Student: What surface of the target, a MerR family transcriptional regulator from Bacteroidota, does this nanobody cover? Here are the sequences.

Target: MRDRVLVSVNEIMIHHQLDDTFINQVENYQLVSFVIKNSQKFIIADEMPRMEKIIRLHYDLDINMEGIEVIKNMLDRMEALQDEVRKLQNRLNIYE

Starting nanobody: QVKLQESGGGLVQPGESLTLSCAVSVRGLSIYPMGWYRQAPGKQREMVASIYDSGFTLYLDSVKGRFTVSRDNTKNTVKLQMNSLKPEDTAIYYCNALIEDFDIYDDYWGQGTQVTVSS

The two are predicted to dock like this:
Amino acid sequence: MRDRVLVSVNEIMIHHQLDDTFINQVENYQLVSFVIKNSQKFIIADEMPRMEKIIRLHYDLDINMEGIEVIKNMLDRMEALQDEVRKLQNRLNIYE
Amino acid sequence: QVKLQESGGGLVQPGESLTLSCAVSVRGLSIYPMGWYRQAPGKQREMVASIYDSGFTLYLDSVKGRFTVSRDNTKNTVKLQMNSLKPEDTAIYYCNALIEDFDIYDDYWGQGTQVTVSS
């Protein structure tokens, strides 16, 4: 749905007043996936909610990138568990 | 229960303007982008404009500079101001909201409102 829309990293940086150091750290910790097109960085629009969450964690809550990586891993695990719950609920609905 | 209700569509002449409005009924959940998609007959649904609670916006290239998306976070409403309308803008316009529950995002859609720009 949103996975074909590219969002300019420069526009995100201007809107949120971010610097290159922050963007490099997000890339180095692989917190979101970047796409290079015409020598410019983009992210897929599906990554925007995660990017905006990372921005809030870092700038509003003063969490460093190591802490954000831990939070990302915990959220990824929670999503996997929620997906498993959905699968189990779908199986129950079939038998009802 | 999540409900999206569009309004503001209609028939207009080329170069005229319309304003679409959408209200999102939800409590206790975060709404990440709100926005507008459109679908013309025989075409796939495409993103027209999206706006995040931070105010960050995205636009389809062909509408950039003509359309403006805005939102009221206290009322959970999103509006699309469509200026300089062209016949190729004719489509059903759908309100969309991406709603988060514990880092899981689900898309919700309105029923659509017809926008017709006469040729």

Tutor: It covers a mostly helical surface and a stretch near the N-terminus. CDR2 lies against a partly hydrophobic patch formed by the target's Val7, Glu11, Ile12, His15 and Met48, while CDR3 reaches Arg2, Pro49, Lys53 and the helix carrying Leu75, Met78 and Gln82. Numbering is sequential along each chain, not by an antibody scheme. The structures are computed rather than measured, so every effect on binding is a prediction.

Student: With this design as the template, what does Y105D+D106E do in the first trial?

Tutor: Predicted binding is about the same. In CDR3, Tyr105 rests on the target's Pro49, a contact Asp105 gives up, and neither Asp106 nor Glu106 has a steady partner. The template stays.

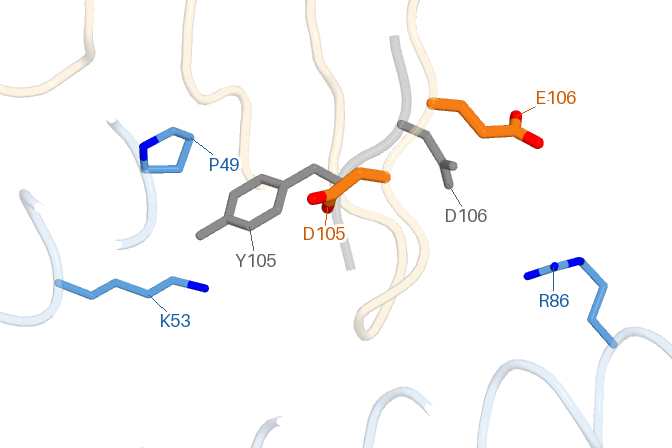
Y105D+D106E near Pro49, Lys53 and Arg86, with old side chains gray, new ones orange and target residues blue. Dashes in these pictures mark polar contacts in a single prediction; the discussion ignores those that don't recur across predictions.

Student: What about F102Y?

Tutor: It is expected neither to help nor to hurt. Phe102 in CDR3 lies against the target's Met78, whereas the more polar tyrosine only grazes Gln82. That packing seems dispensable here.

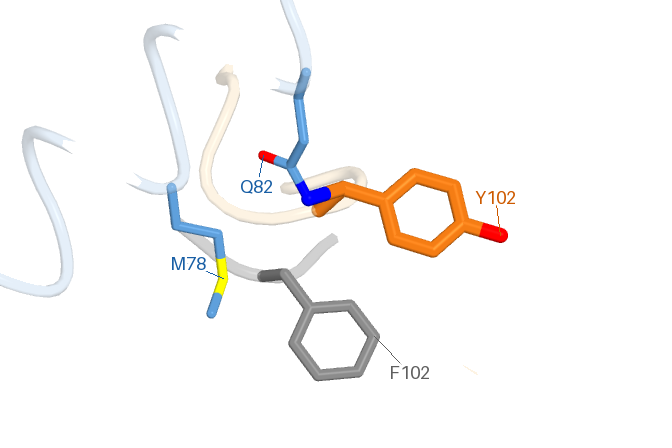
F102Y with the target's Met78 and Gln82.

Student: And G55T?

Tutor: The prediction hardly moves. Gly55 in CDR2 just brushes the target's His15, and threonine adds a hydrogen bond to it. An extra bond need not bring a gain, perhaps because polar groups must shed water to form it.

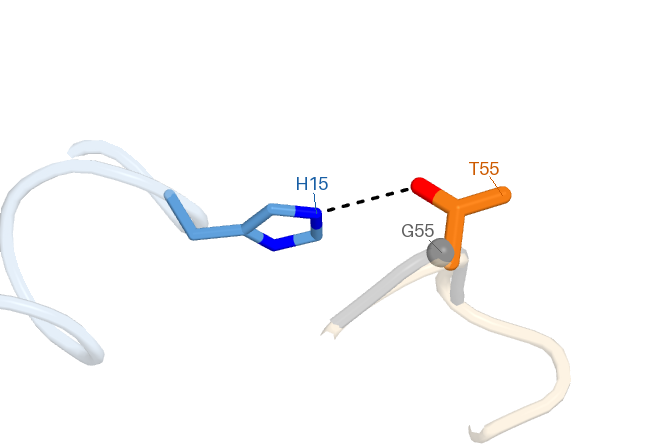
G55T beside the target's His15.

Student: How does F56L fare?

Tutor: It is a poorer predicted binder. Phe56 in CDR2 nestles among the target's Val7, Glu11, Ile12, His15 and Met48, and its backbone hydrogen-bonds to His15. With leucine, the nanobody has no reliable placement. A smaller, branched side chain probably cannot fill the space as the flat ring does.

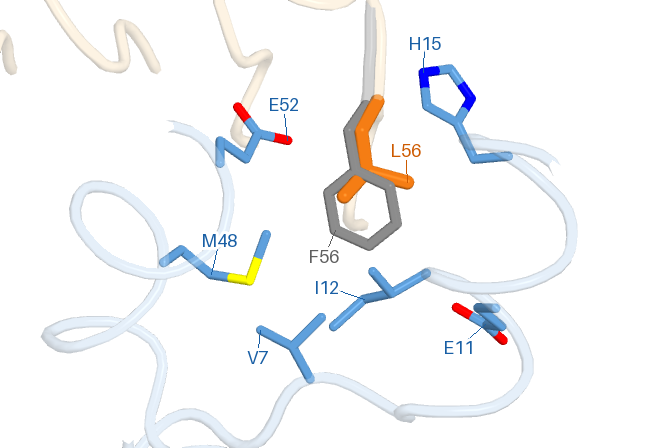
F56L among the target's Val7, Glu11, Ile12, His15 and Met48.

Student: What happens with D106T?

Tutor: No real change is expected. Neither aspartate nor threonine holds on to the target from this CDR3 position, so removing the charge apparently costs this template nothing.

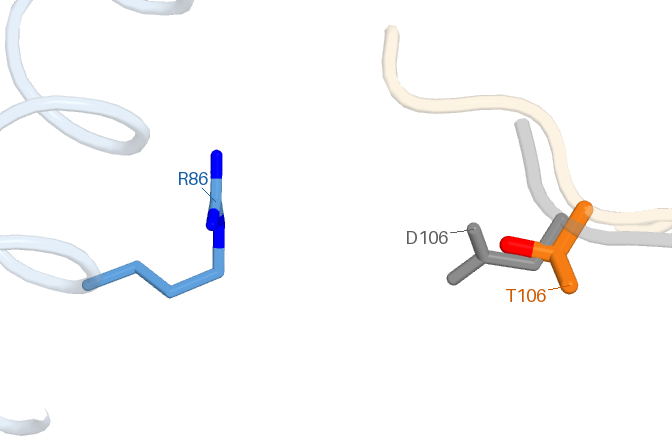
D106T with the target's Arg86.

Student: And F56Y?

Tutor: That replacement is expected to hurt. Tyrosine keeps the ring that phenylalanine sets against the target's Ile12 and Met48, yet the binding arrangement becomes uncertain. The added hydroxyl may be too bulky or too polar for this patch.

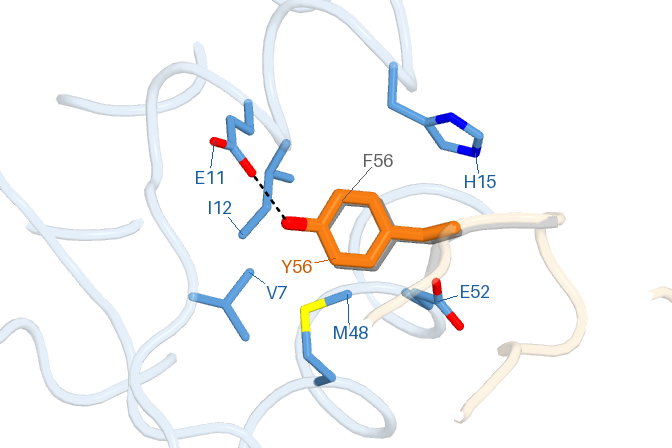
F56Y among the target's Val7, Glu11, Ile12, His15 and Met48.

Student: What does F56K+D101E give?

Tutor: A poorer predicted binder, with no dependable model of the complex. In the template, Asp101 of CDR3 only skims the target's Gln82, while Phe56 is closely surrounded. Putting a charge in place of the ring is the likelier cause, given the other replacements there, but the pair cannot be separated.

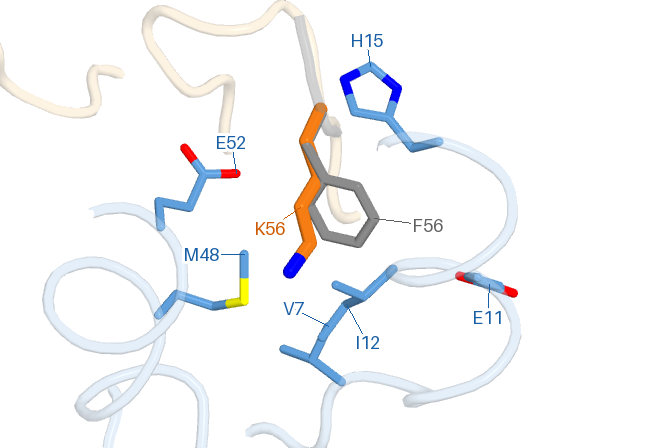
F56K near Val7, Glu11, Ile12, His15 and Met48, with the variant laid onto the earlier design's pose.

Student: How about D103N+I104R?

Tutor: This pair is expected to help, and it becomes the template. In CDR3, Asp103 forms salt bridges with the target's Arg50 and Lys53 but sits near the like charge of Glu79. Neutral Asn103 still touches Leu75 and hydrogen-bonds to Lys53 and Asp76. Arg104 loses isoleucine's packing on Gln82 and approaches the positive Arg86, hardly an obvious benefit. Less repulsion from this acidic stretch of helix may explain the gain, though neither replacement can be credited alone.

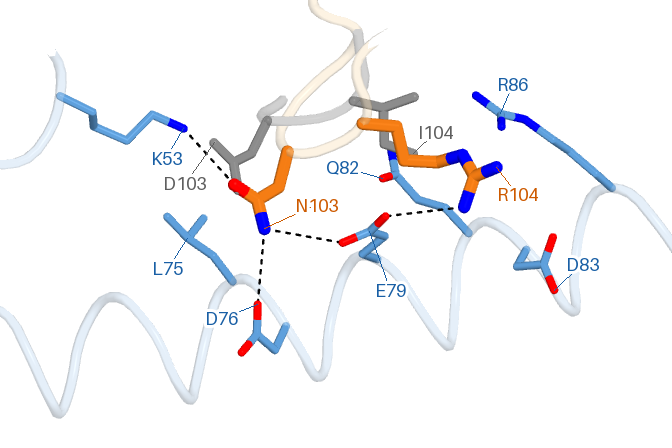
D103N+I104R with the target's Lys53, Leu75, Asp76, Glu79, Gln82 and Arg86.

Student: What does F102L do?

Tutor: It leaves predicted binding about level. Phe102 now touches the target's Leu75 and Met78, and leucine keeps only Met78. With tyrosine also tolerated earlier, this position seems undemanding among large side chains.

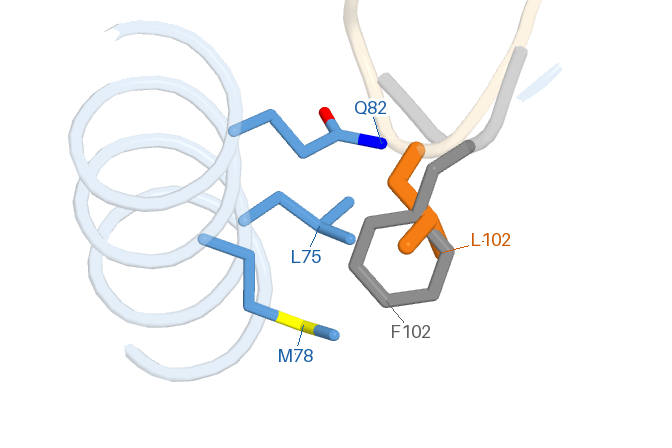
F102L with the target's Leu75, Met78 and Gln82.

Student: And L29F?

Tutor: The result is a better predicted binder and the new template. Neither side chain at this CDR1 position makes lasting contact with the target. Elsewhere, the binder's Tyr37 gains a hydrogen bond to Arg2, and its Leu58 gains packing on Val5. The larger ring may shift how the nanobody sits, but its own contacts offer no explanation.

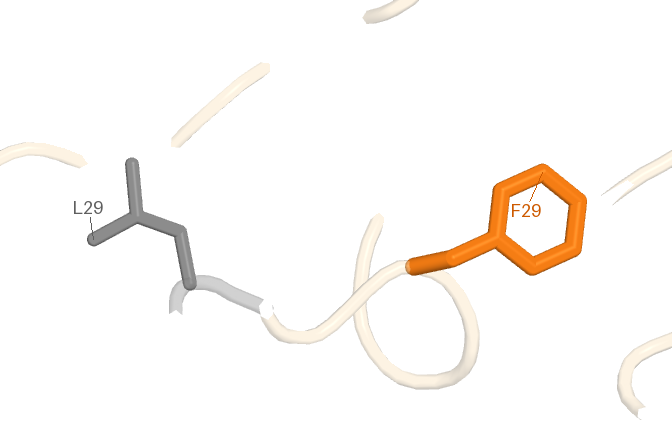
L29F, with the old binder laid onto the new pose and no target residue close enough to draw.

Student: What is the outlook for D107W?

Tutor: It is expected to hurt badly. Asp107 in CDR3 forms a salt bridge with the target's Arg2, while tryptophan finds no stable partner. The binder also loses the bridge from Asp53 to Arg56 and the packing of Leu58 on Val5 and Leu98 on Arg2. Swapping a small acid for a bulky ring seems to unsettle the wider interface.

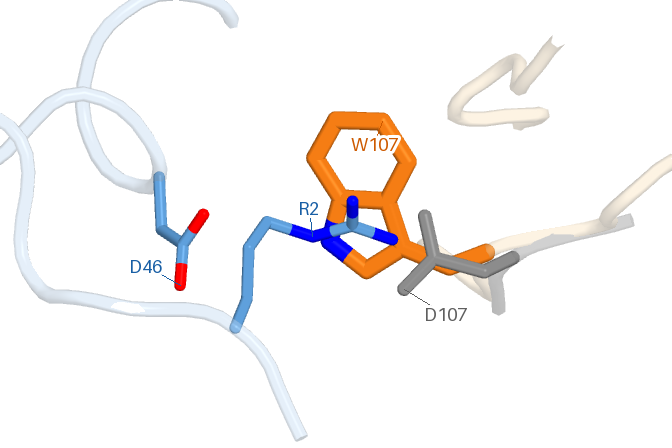
D107W with the target's Arg2 and Asp46.

Student: What about Y52N+G55L?

Tutor: That is a much poorer predicted binder. In the template's CDR2, Tyr52 leans on the target's Met48 and Glu52, and Gly55 lies at the edge of His15. The variant has no convincing placement. Losing the aromatic surface could be responsible, as could crowding by leucine, although threonine fits at 55.

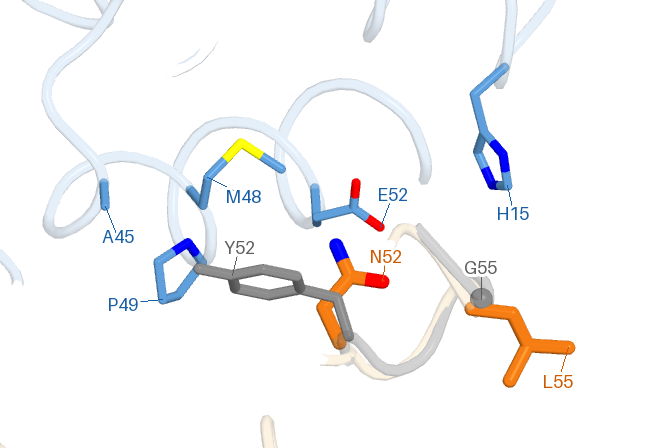
Y52N+G55L near His15, Met48 and Glu52, with the variant laid onto the earlier design's pose.

Student: And Y52V+S54Y?

Tutor: These too are expected to hurt greatly, and how the variant sits is unclear. Besides removing the Tyr52 ring, they replace Ser54, which hydrogen-bonds to the target's Glu52 and, through the backbone, His15. Tyrosine may not fit where serine does. Both trials that change Tyr52 fare badly, but neither isolates it.

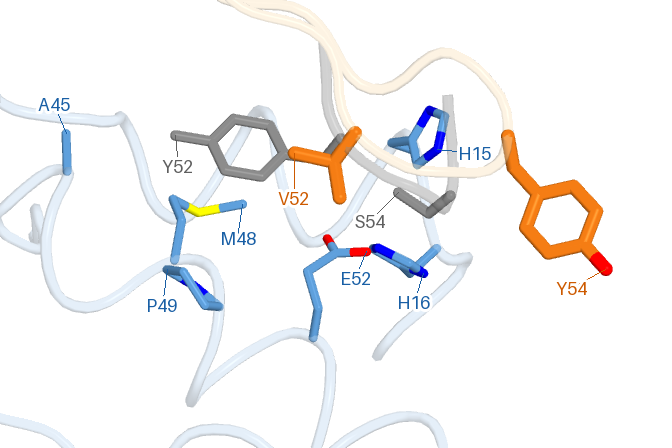
Y52V+S54Y near His15, His16, Met48 and Glu52, with the variant laid onto the earlier design's pose.

Student: How does L58Y turn out?

Tutor: It is expected to help and is carried forward. Leu58 in CDR2 touches the target's Val5 and Val7, while Tyr58 touches only Val5. A broad ring may cover that valine better, but the contacts alone do not account for the gain.

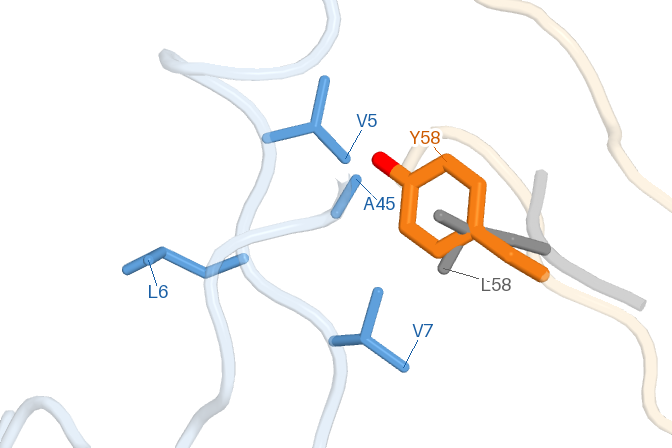
L58Y beside the target's Val5, Leu6 and Val7.

Student: What comes of D53E+N103V?

Tutor: A better predicted binder, which takes over as the template. In CDR2, the longer Glu53 keeps aspartate's salt bridge to the target's Arg56 without its closeness to the negative Glu52. Asn103, by now hydrogen-bonded to Glu79 and the backbone of Leu75, gives way to a valine that lies against Met78 and Glu79 and makes a backbone hydrogen bond to Gln82.

The binder's Ser54 also gains hydrogen bonds to His15 and Glu52, and its Asp101 gains a salt bridge to Arg86, though Tyr52 loses contact with Glu52. Reduced repulsion and a better seated CDR3 may both contribute.

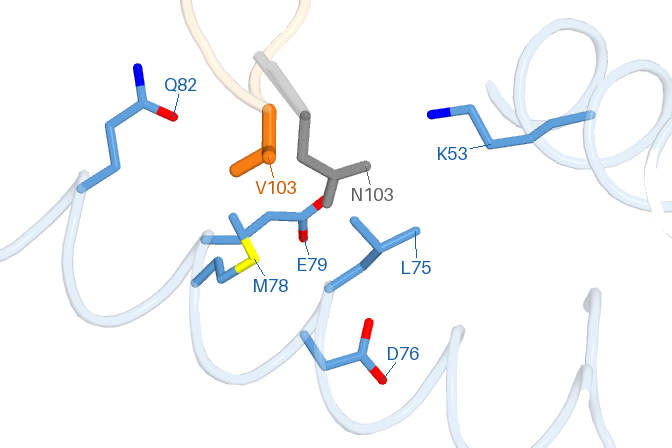
N103V with the target's Leu75, Met78, Glu79 and Gln82.

Student: And S54N+D106G?

Tutor: This is a far poorer predicted binder, for which no trustworthy pose emerges. In the template, Ser54 hydrogen-bonds to the target's His15, His16 and Glu52, and Asp106 now pairs with Arg86. Asparagine may be too large for serine's network, while glycine removes a charge and could loosen CDR3. Either might matter, since the earlier tolerance at 106 comes from a template without that bridge.

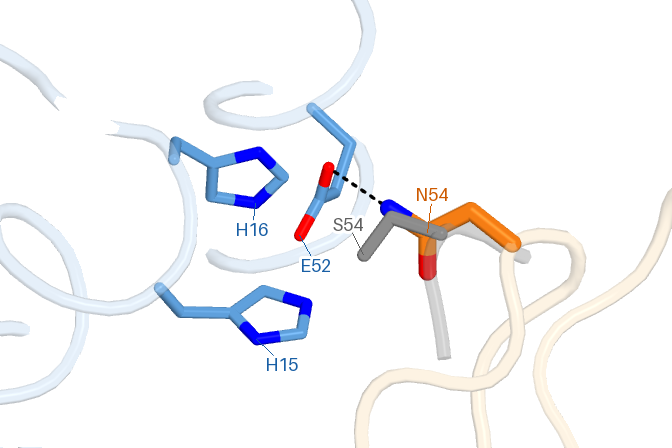
S54N with the target's His15, His16 and Glu52.

Student: What does D101Y+R104L do?

Tutor: Predicted binding is essentially unchanged, so the template stays. Tyr101 loses aspartate's salt bridge to the target's Arg86. Arg104, which now bridges to Glu79 and Asp83, becomes a leucine resting against those residues, Gln82 and Arg86. Both positions keep their backbone hydrogen bonds to Gln82, and the wider packing may offset the lost charge pairs.

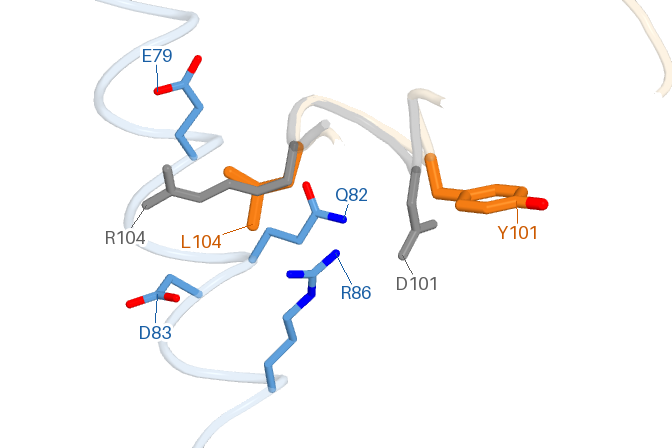
D101Y+R104L along the target's Glu79, Gln82, Asp83 and Arg86.

Student: What about Y105D by itself?

Tutor: On this template it is expected to hurt. Tyrosine's contact with the target's Pro49 disappears, as do the backbone bonds from Asp101 and Val103 to Gln82 and the bridge from Asp101 to Arg86. The binder's Tyr37, Met47 and Asp107 gain contacts with Arg2, apparently too little to compensate. Because Y105D is tolerated alongside D106E in the starting design, the ring may matter mainly for supporting the present CDR3 arrangement.

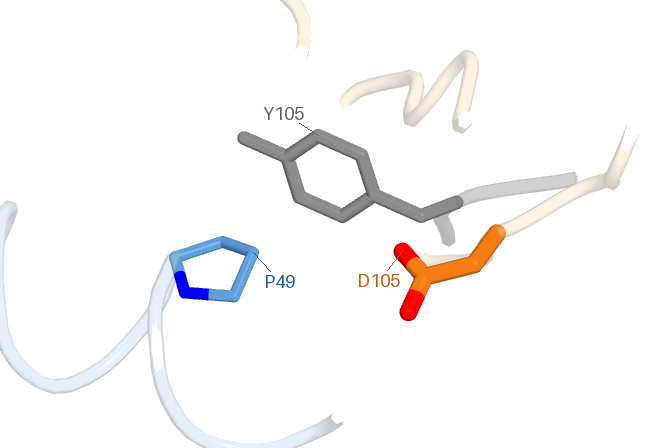
Y105D beside the target's Pro49.

Student: And V103D+R104D?

Tutor: The pair makes a poorer predicted binder. Asp103 trades valine's packing for a salt bridge with the target's Arg50, but lies near Asp76. Asp104 still touches Glu79, now facing a like charge where arginine offered an opposite one. The bond from the binder's Asp101 to Gln82 and the bridge from its Asp106 to Arg86 also go. The acidic helix probably repels the added carboxylates.

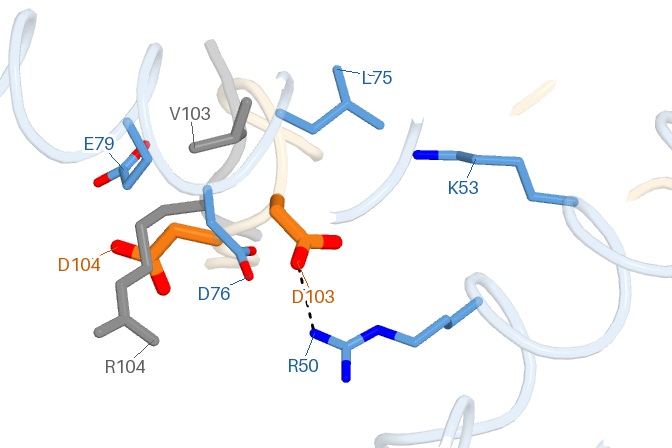
V103D+R104D near Arg50, Asp76 and Glu79, with the old binder laid onto the new pose.

Student: Which design is best overall?

Tutor: The one carrying L29F+D53E+L58Y+D103V+I104R. It is a far better predicted binder than the starting design, and its interface is modeled with confidence.

Final nanobody: QVKLQESGGGLVQPGESLTLSCAVSVRGFSIYPMGWYRQAPGKQREMVASIYESGFTYYLDSVKGRFTVSRDNTKNTVKLQMNSLKPEDTAIYYCNALIEDFVRYDDYWGQGTQVTVSS

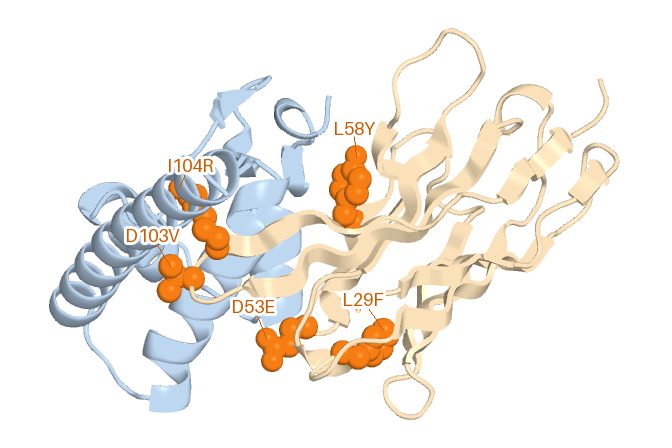
The whole final complex, with the target pale blue, the binder pale orange and side chains that differ from the start as orange spheres.

Student: So what does this target want from a binder?

Tutor: In CDR2, the predictions favor phenylalanine at 56, in the patch around the target's Ile12, His15 and Met48, and tyrosine at 58 against Val5. From paired replacements, they also suggest keeping Tyr52 on Met48, the small Ser54 bonded to His15, His16 and Glu52, and Glu53 reaching Arg56.

In CDR3, they favor an uncharged residue at 103, with valine in the best design, and arginine or possibly leucine at 104, with backbone hydrogen bonds to the target's Gln82. Tyr105 covers Pro49, position 102 accepts several large side chains, and the binder's acidic residues meet Lys53 and Arg86. Phenylalanine is preferred at 29, away from the interface.

The predictions argue against replacing Phe56 even with similar residues, enlarging Ser54, and putting tryptophan at 107, although the final design lacks Asp107's bridge to Arg2. They also disfavor aspartate at 105 in this design, and acids at 103 and 104 together, facing the target's Asp76 and Glu79.